# Side-chain changes in a nanobody designed against a Parasutterella antidote protein

A helical surface that mixes hydrophobic and charged side chains poses a double problem: a binder must cover the nonpolar groups while leaving the polar ones either solvated or paired. The surface here belongs to a putative addiction module antidote protein from Parasutterella, and the binder is a nanobody.

Target sequence (possibly one domain of the protein): MDVDDFIRDDKSAAVFLNEMIRLDSGDGSMVRLAIGNIIKCHNVSEIAKTACVSRASLYSAFNKDGNPSFDMVQKVLAAMGLGIQFVPLENR

Starting binder: DVQLVESGGGLVQAGGSLRLSCAASGFTIGRSFMYWGRQAPGKGREWVSGIFMSSGYTAYASSVKGRFTISRDNAKNTLYLQMNNLKPEDTALYYCAKVDFYPDGPIYYWGQGTQVTVSS

Predicted complex (target, then binder):
Amino acid sequence: MDVDDFIRDDKSAAVFLNEMIRLDSGDGSMVRLAIGNIIKCHNVSEIAKTACVSRASLYSAFNKDGNPSFDMVQKVLAAMGLGIQFVPLENR
Amino acid sequence: DVQLVESGGGLVQAGGSLRLSCAASGFTIGRSFMYWGRQAPGKGREWVSGIFMSSGYTAYASSVKGRFTISRDNAKNTLYLQMNNLKPEDTALYYCAKVDFYPDGPIYYWGQGTQVTVSS
């Protein structure tokens, strides 16, 4: 039993992503890890099809060392029923 | 060292209630993903309920939603599971766990568990 059990529904996945952003040092590694974990809770082949990418591209992009394009991030999130909202940084 | 010690299990009749406790040491519970799992005899481990790090967001397996409540007391560094309207199918070893996240992946810690037995 692992973190995938927490994040099977859309609301829990969104909360998980938002918590992981807070842990990220600014390089995106924690966010990519989080998206990778959420992908595992879905039909990976259907996400890849919907996002117009290969399964291999999904796994290589969403780990600590990946470098996905913003377009890919948006397509993958949308395929999993997730959206992006922007908020001001607190201490600018 | 991280340590998780569960208590509060026991024998209870169907329809009864129990409150489980998980005393944590070696870390601060408010900064970790924590959850309760259970394992019935002859079955695999089942996720029961979790509480997210700083947000305190709670989630439940469909089989326990509305009957179980996860909570934490940061001052006591203790995680709780209030179990109401217990059913025989809730009979299991209940354990608490924490998950720490790093760029290389998560690290898991487990307690030994506390037995809950629900008689009809």

All structures and binding changes come from computational prediction, not from laboratory measurement. Numbering runs sequentially along each chain and follows no antibody scheme. Each mutant alters only the binder and is compared with the parent sequence, the best design so far.

## 1. I51F and S55H

If I51F and S55H are engineered into this binder, the target is predicted to find it an essentially unchanged partner. In CDR2, Ser55 makes backbone and side-chain hydrogen bonds to target Glu19. His55 loses the backbone bond but rests against target Val15 and Glu19, possibly an even trade. Neither residue at position 51 makes steady contact. The parent sequence stands.

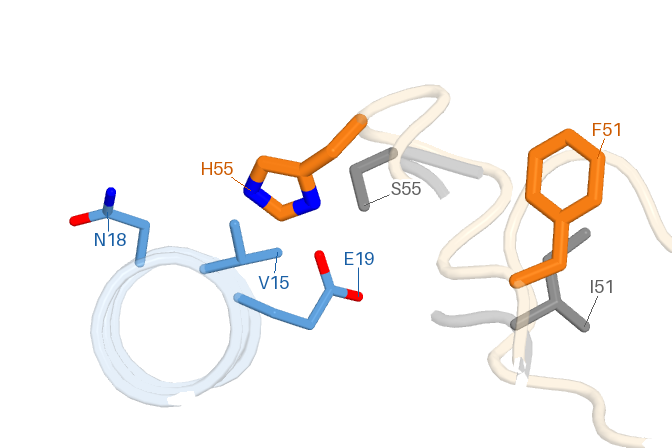
S55H and I51F near target Val15, Asn18 and Glu19, with old side chains gray, new ones orange and target residues blue. Each close-up shows one of several predicted models, with close polar atoms joined by dashes; the text counts only contacts that most of the models share.

## 2. S54R and P103Q

If S54R and P103Q are introduced, the computed verdict is no appreciable change. Arg54 replaces serine's hydrogen bond to target Glu19 with a backbone one and lies against the like-charged target Arg22. In CDR3, Gln103 exchanges proline's contact with target Met30 for a hydrogen bond to target Ser29. Gains and costs may cancel, and neither change is kept.

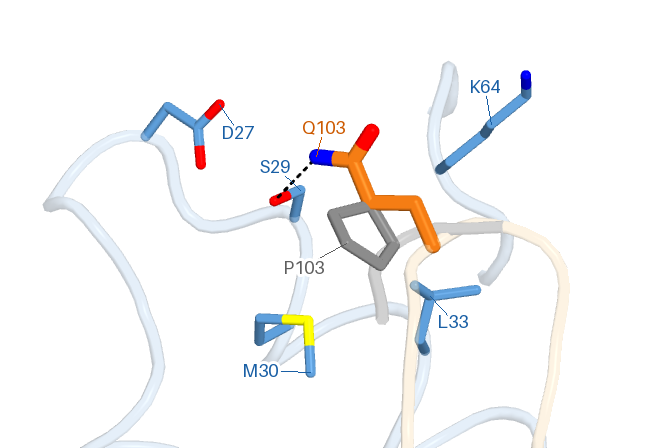
P103Q beside target Ser29, Met30 and Leu33.

## 3. F101A

With F101A, the modelled binder appears to bind far less tightly. Phe101 in CDR3 lies against target Val3, Phe16 and Met20, whereas the mutant cannot be placed reliably. Alanine's methyl group is presumably too small to cover this hydrophobic patch. Phe101 stays.

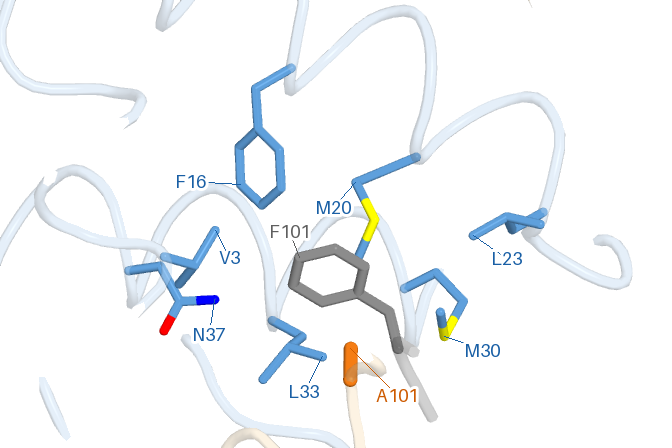
F101A laid onto the parent's pose, near target Val3, Phe16 and Met20.

## 4. V99I and P103Y

V99I with P103Y seems to help predicted binding. Ile99 reaches target Phe6, where valine has no steady contact. Pro103 meets only target Met30, but Tyr103 spreads across target Arg32, Leu33, Phe62, Asn63 and Lys64, hydrogen-bonds to the backbone of target Ser29, and bonds through its own backbone to target Lys40.

Binder Tyr102 gains a backbone hydrogen bond to target Asn37, while binder Asp104 loses its salt bridge to target Lys64. The broader CDR3 footprint plausibly explains the gain, although neither change is tested alone. Both enter the parent sequence.

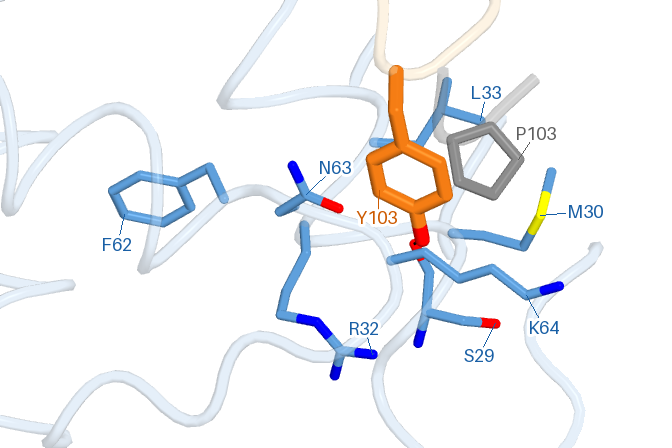
P103Y among target Ser29, Arg32, Leu33 and Lys64, with the old binder laid onto the new pose.

## 5. I51R and S54K

When I51R and S54K are applied, binding is expected to weaken. Position 51 still only grazes target Phe6, and Lys54 preserves the backbone hydrogen bond to target Glu19. Binder Ile99 leaves target Phe6 as binder Phe101 gains target Leu33. These small shifts do not clearly explain the decline, and the mutant is dropped.

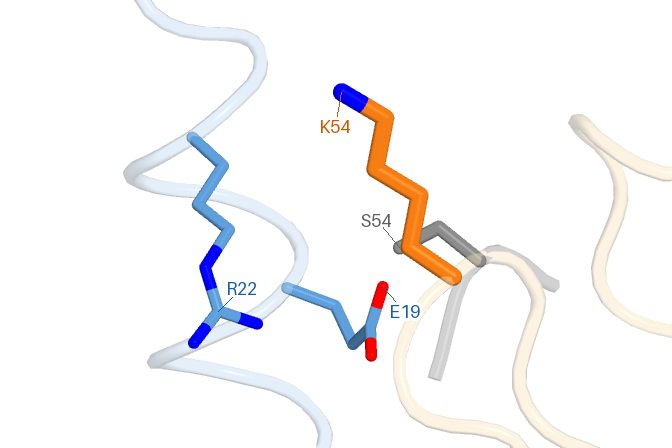
S54K beside target Glu19 and Arg22.

## 6. F33I and Y57R

F33I with Y57R appears highly detrimental to predicted binding. In the parent, Phe33 of CDR1 touches target Phe6, Phe16 and Met20, and Tyr57 of CDR2 covers target Lys11, Ser12 and Val15. The mutant yields no trustworthy complex, perhaps because two flat packing surfaces disappear together. Both aromatic residues stay.

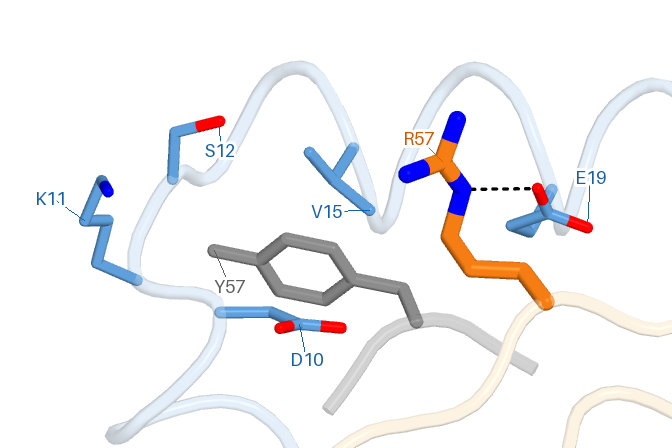
Y57R near target Lys11, Ser12 and Val15.

## 7. S55N and P106Y

With S55N and P106Y built in, the target is predicted to find the binder a much looser partner. In the parent, Ser55 hydrogen-bonds to target Glu19 and Pro106 touches target Val3. The mutant's placement is uncertain, so a disturbed glutamate site or a more flexible CDR3 is only conjecture. Neither change is retained.

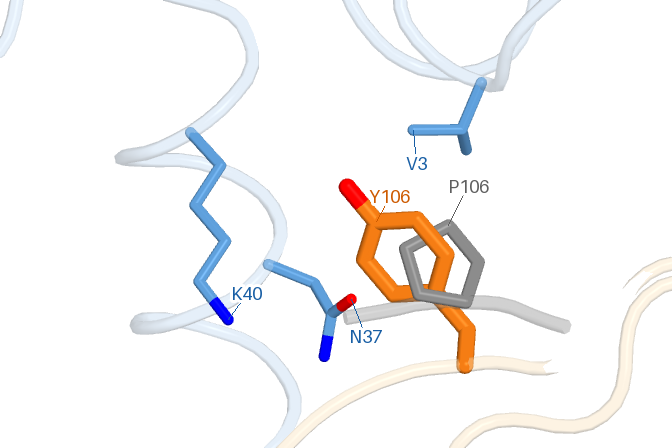
P106Y laid onto the parent's pose, near target Val3, Asn37 and Lys40.

## 8. F52M and S54R

If F52M and S54R are introduced, the computed verdict is improvement. Met52 keeps phenylalanine's contacts with target Phe6, Ser12, Val15 and Phe16, though not Glu19. Arg54 gives up a backbone hydrogen bond to target Glu19 and leans on target Leu23.

Flexible methionine may fit this surface better, and arginine's methylene groups can cover a leucine. S54R brings no net gain in mutant 2, so any benefit from it may depend on context. Both changes are carried forward.

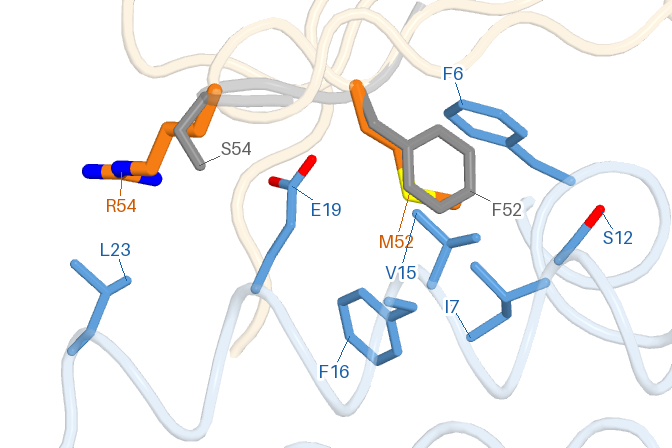
F52M and S54R with target Phe6, Val15, Phe16, Glu19 and Leu23.

## 9. Y57K and F101L

With Y57K and F101L, the modelled binder appears to hold the target far less tightly. The parent's Tyr57 now hydrogen-bonds to target Ser12, and its Phe101 meets target Val3, Phe16 and Asn37. No dependable arrangement emerges for the mutant, suggesting that at least one of these rings is hard to replace. The parent sequence stands.

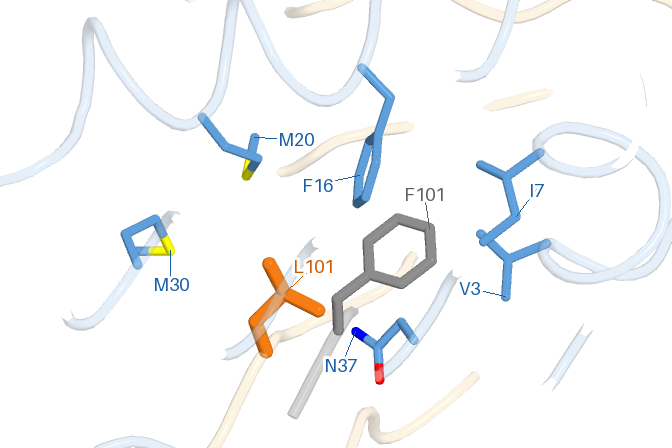
F101L near target Val3, Ile7, Phe16 and Asn37.

## 10. F33W and S55N

F33W with S55N seems to hurt predicted binding severely. Trp33 keeps target Phe16 but exchanges target Met20 for Phe6 and Ile7, while Asn55 loses the backbone hydrogen bond to target Glu19. Both mutants containing S55N fare badly, which casts suspicion on asparagine without clearing the bulkier indole. Both changes are discarded.

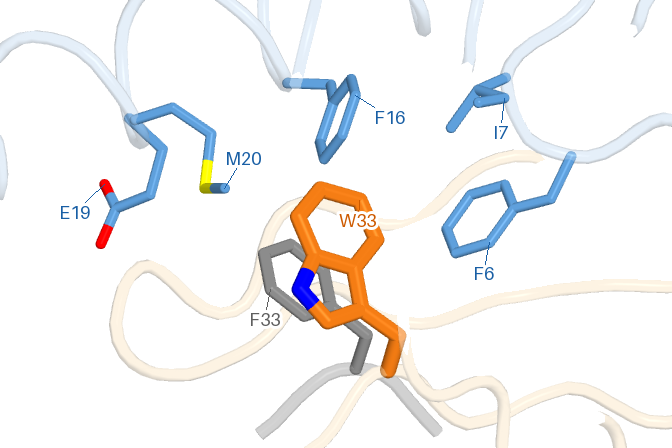
F33W among target Phe6, Ile7, Phe16 and Met20.

## 11. Y35M

When Y35M is applied, binding is expected to strengthen. Tyr35 in CDR1 touches the target's terminal Met1, whereas Met35 meets target Val3. Binder Trp110 also gains that valine as binder Phe101 releases it, and binder Met52 reaches target Glu19. A slimmer, flexible side chain probably lets the hydrophobic groups settle together. This single change joins the parent sequence.

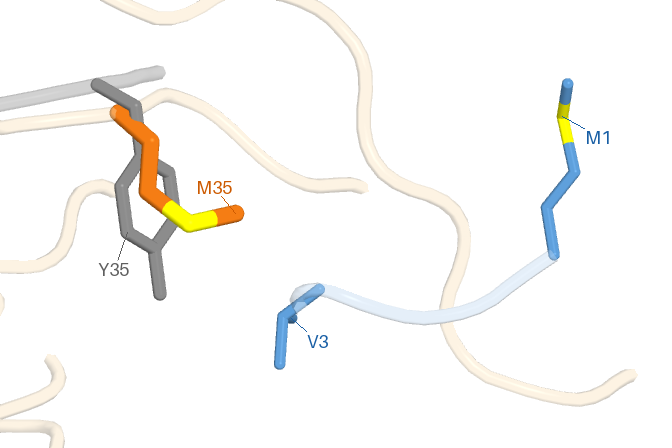
Y35M beside target Met1 and Val3.

## 12. P106S

P106S appears detrimental to modelled binding. Pro106 only brushes target Asn37, while Ser106 hydrogen-bonds to it. A new hydrogen bond need not be a net gain, since it replaces bonds to water, and proline's rigidity may help shape CDR3. Proline stays.

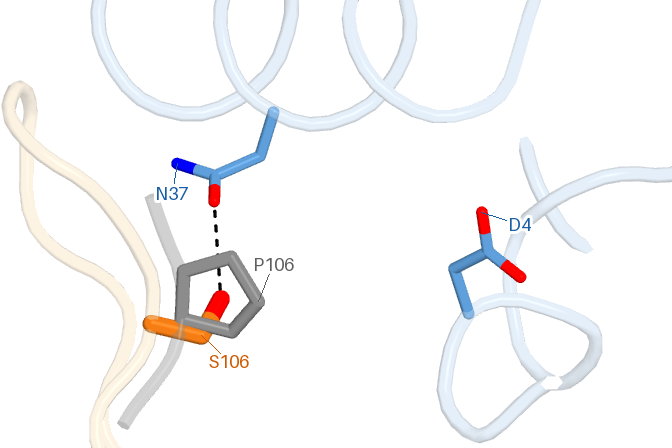
P106S near target Asp4 and Asn37.

## 13. I99P and D104S

If I99P and D104S are engineered in, the target is predicted to find the binder a far looser partner. Pro99 loses isoleucine's contact with target Phe6, while position 104 remains peripheral. Binder Phe101 leaves target Ile7, and binder Tyr102 loses its bond to target Asn37. Proline may distort CDR3 here, but the changes are not separated. Neither is kept.

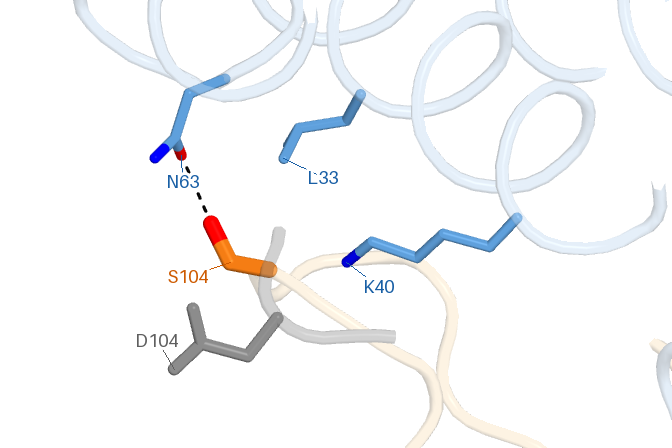
D104S near target Leu33, Lys40 and Asn63.

## 14. F101I and Y103L

If F101I and Y103L are introduced, the computed verdict is severe impairment. Ile101 retains target Phe16 but trades target Ile7 and Asn37 for Met20. Leu103 touches only target Met30 and Lys64, and the hydrogen bonds to target Ser29 and Lys40 vanish. Branched aliphatic groups apparently cannot span what the rings cover. The parent sequence stands.

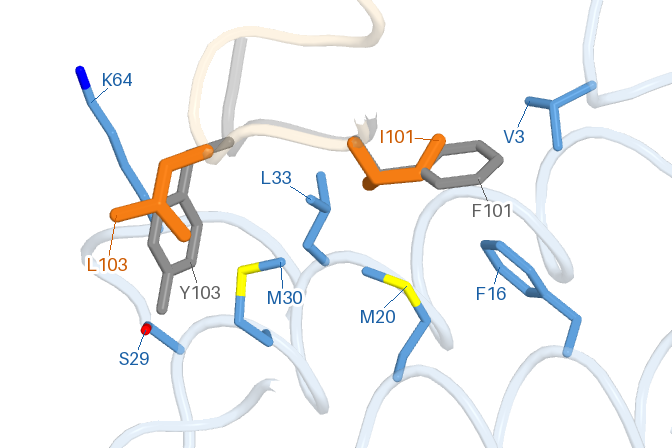
Y103L and F101I near target Phe16, Met20, Met30 and Lys64, with the old binder laid onto the new pose.

## 15. G50A and S55G

With G50A and S55G, the modelled binder appears to bind much less tightly. Ala50 makes firmer contact than glycine with target Phe6, but Gly55 retains only the backbone bond to target Glu19. Binder Met35 also loses target Val3. The missing hydroxyl, a looser CDR2 or crowding by the new methyl could be responsible. The mutant is dropped.

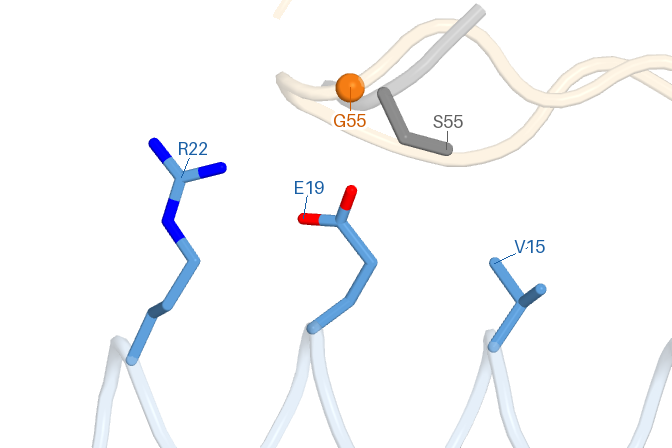
S55G beside target Val15, Glu19 and Arg22.

## 16. Y103F and Y108R

Y103F with Y108R seems to matter little for predicted binding. Phe103 loses the hydrogen bond to target Ser29 but preserves the ring's packing, suggesting that the ring matters more than the hydroxyl. Arg108 still touches target Val3 and converts a hydrogen bond with target Asp4 into a salt bridge, which could mask a loss. The parent sequence is retained.

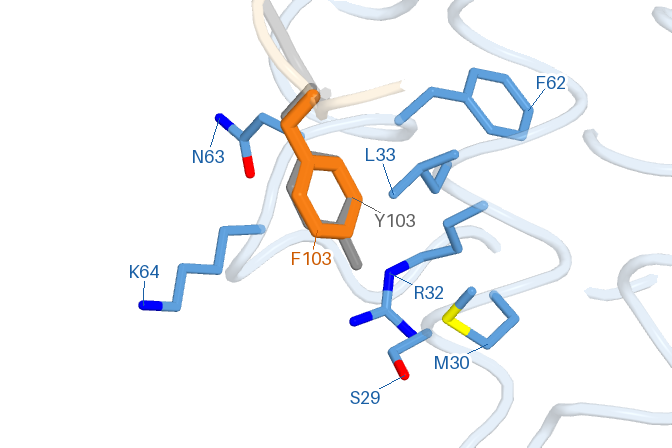
Y103F among target Ser29, Arg32, Leu33, Asn63 and Lys64.

## 17. R54K and Y57M

When R54K and Y57M are applied, binding is expected to weaken sharply. Lys54 loses arginine's contact with target Leu23. Met57 still covers target Lys11, Ser12 and Val15 but lacks tyrosine's hydrogen bond to that serine. Either loss may contribute, and neither change is adopted.

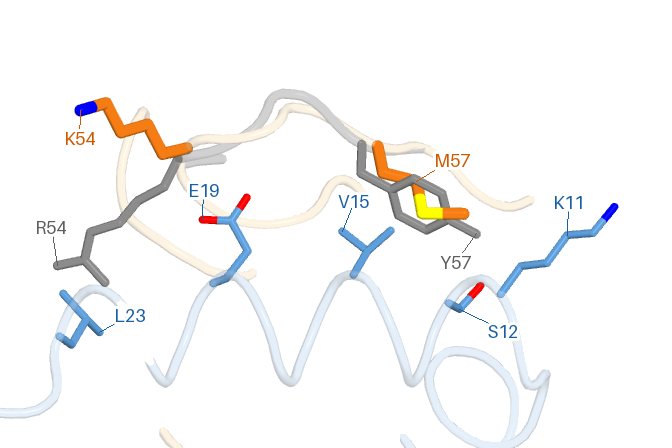
Y57M and R54K near target Lys11, Ser12, Val15 and Leu23.

## 18. M52Y and Y102L

M52Y with Y102L appears detrimental to computed binding. Tyr52 adds hydrogen bonds to the backbone of target Phe6 and Ser12, and Leu102 keeps the backbone bond to target Asn37. However, binder Met35, Arg54 and Ala59 lose target Val3, Leu23 and Phe6, respectively, perhaps because the rigid ring shifts the fit. The parent sequence stands.

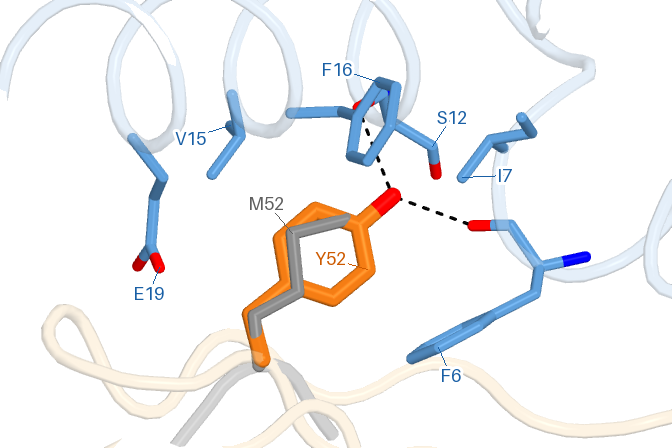
M52Y among target Phe6, Ser12, Val15 and Phe16.

## What this target asks of a binder

The best design is mutant 11, which carries Y35M, F52M, S54R, V99I and P103Y. Its interface is modelled with confidence, and its predicted binding is far better than that of the starting binder.

Final sequence: DVQLVESGGGLVQAGGSLRLSCAASGFTIGRSFMMWGRQAPGKGREWVSGIMMRSGYTAYASSVKGRFTISRDNAKNTLYLQMNNLKPEDTALYYCAKIDFYYDGPIYYWGQGTQVTVSS

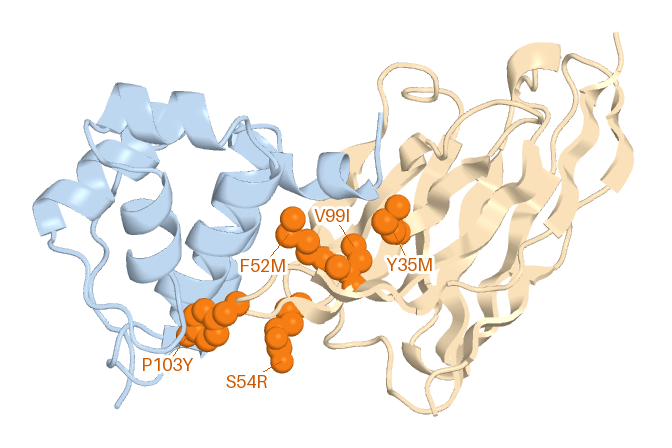
The final complex, with the target pale blue, the binder pale orange and side chains that differ from the start as orange spheres.

The predictions favor a hydrophobic center, with binder Phe101 and Phe33 against target Phe16, and an aromatic ring at binder position 103 across target Arg32, Leu33, Asn63 and Lys64. They favor flexible methionines at binder positions 35 and 52, facing target Val3 and Phe6, respectively, and accommodate binder Ile99 on Phe6 too. In CDR2, the preferred design has Ser55 hydrogen-bonded to target Glu19 (histidine also appears tolerated), Tyr57 bonded to target Ser12, and Arg54 along target Leu23.

The predictions disfavor truncating binder Phe101 or replacing binder Pro106 with serine. Less certainly, because the evidence comes from paired changes, they disfavor losing the binder's rings at 33, 57 or 103, or placing tryptophan at 33, lysine at 54, asparagine or glycine at 55, or proline at 99. Overall, they reward well-fitted packing more consistently than additional hydrogen bonds.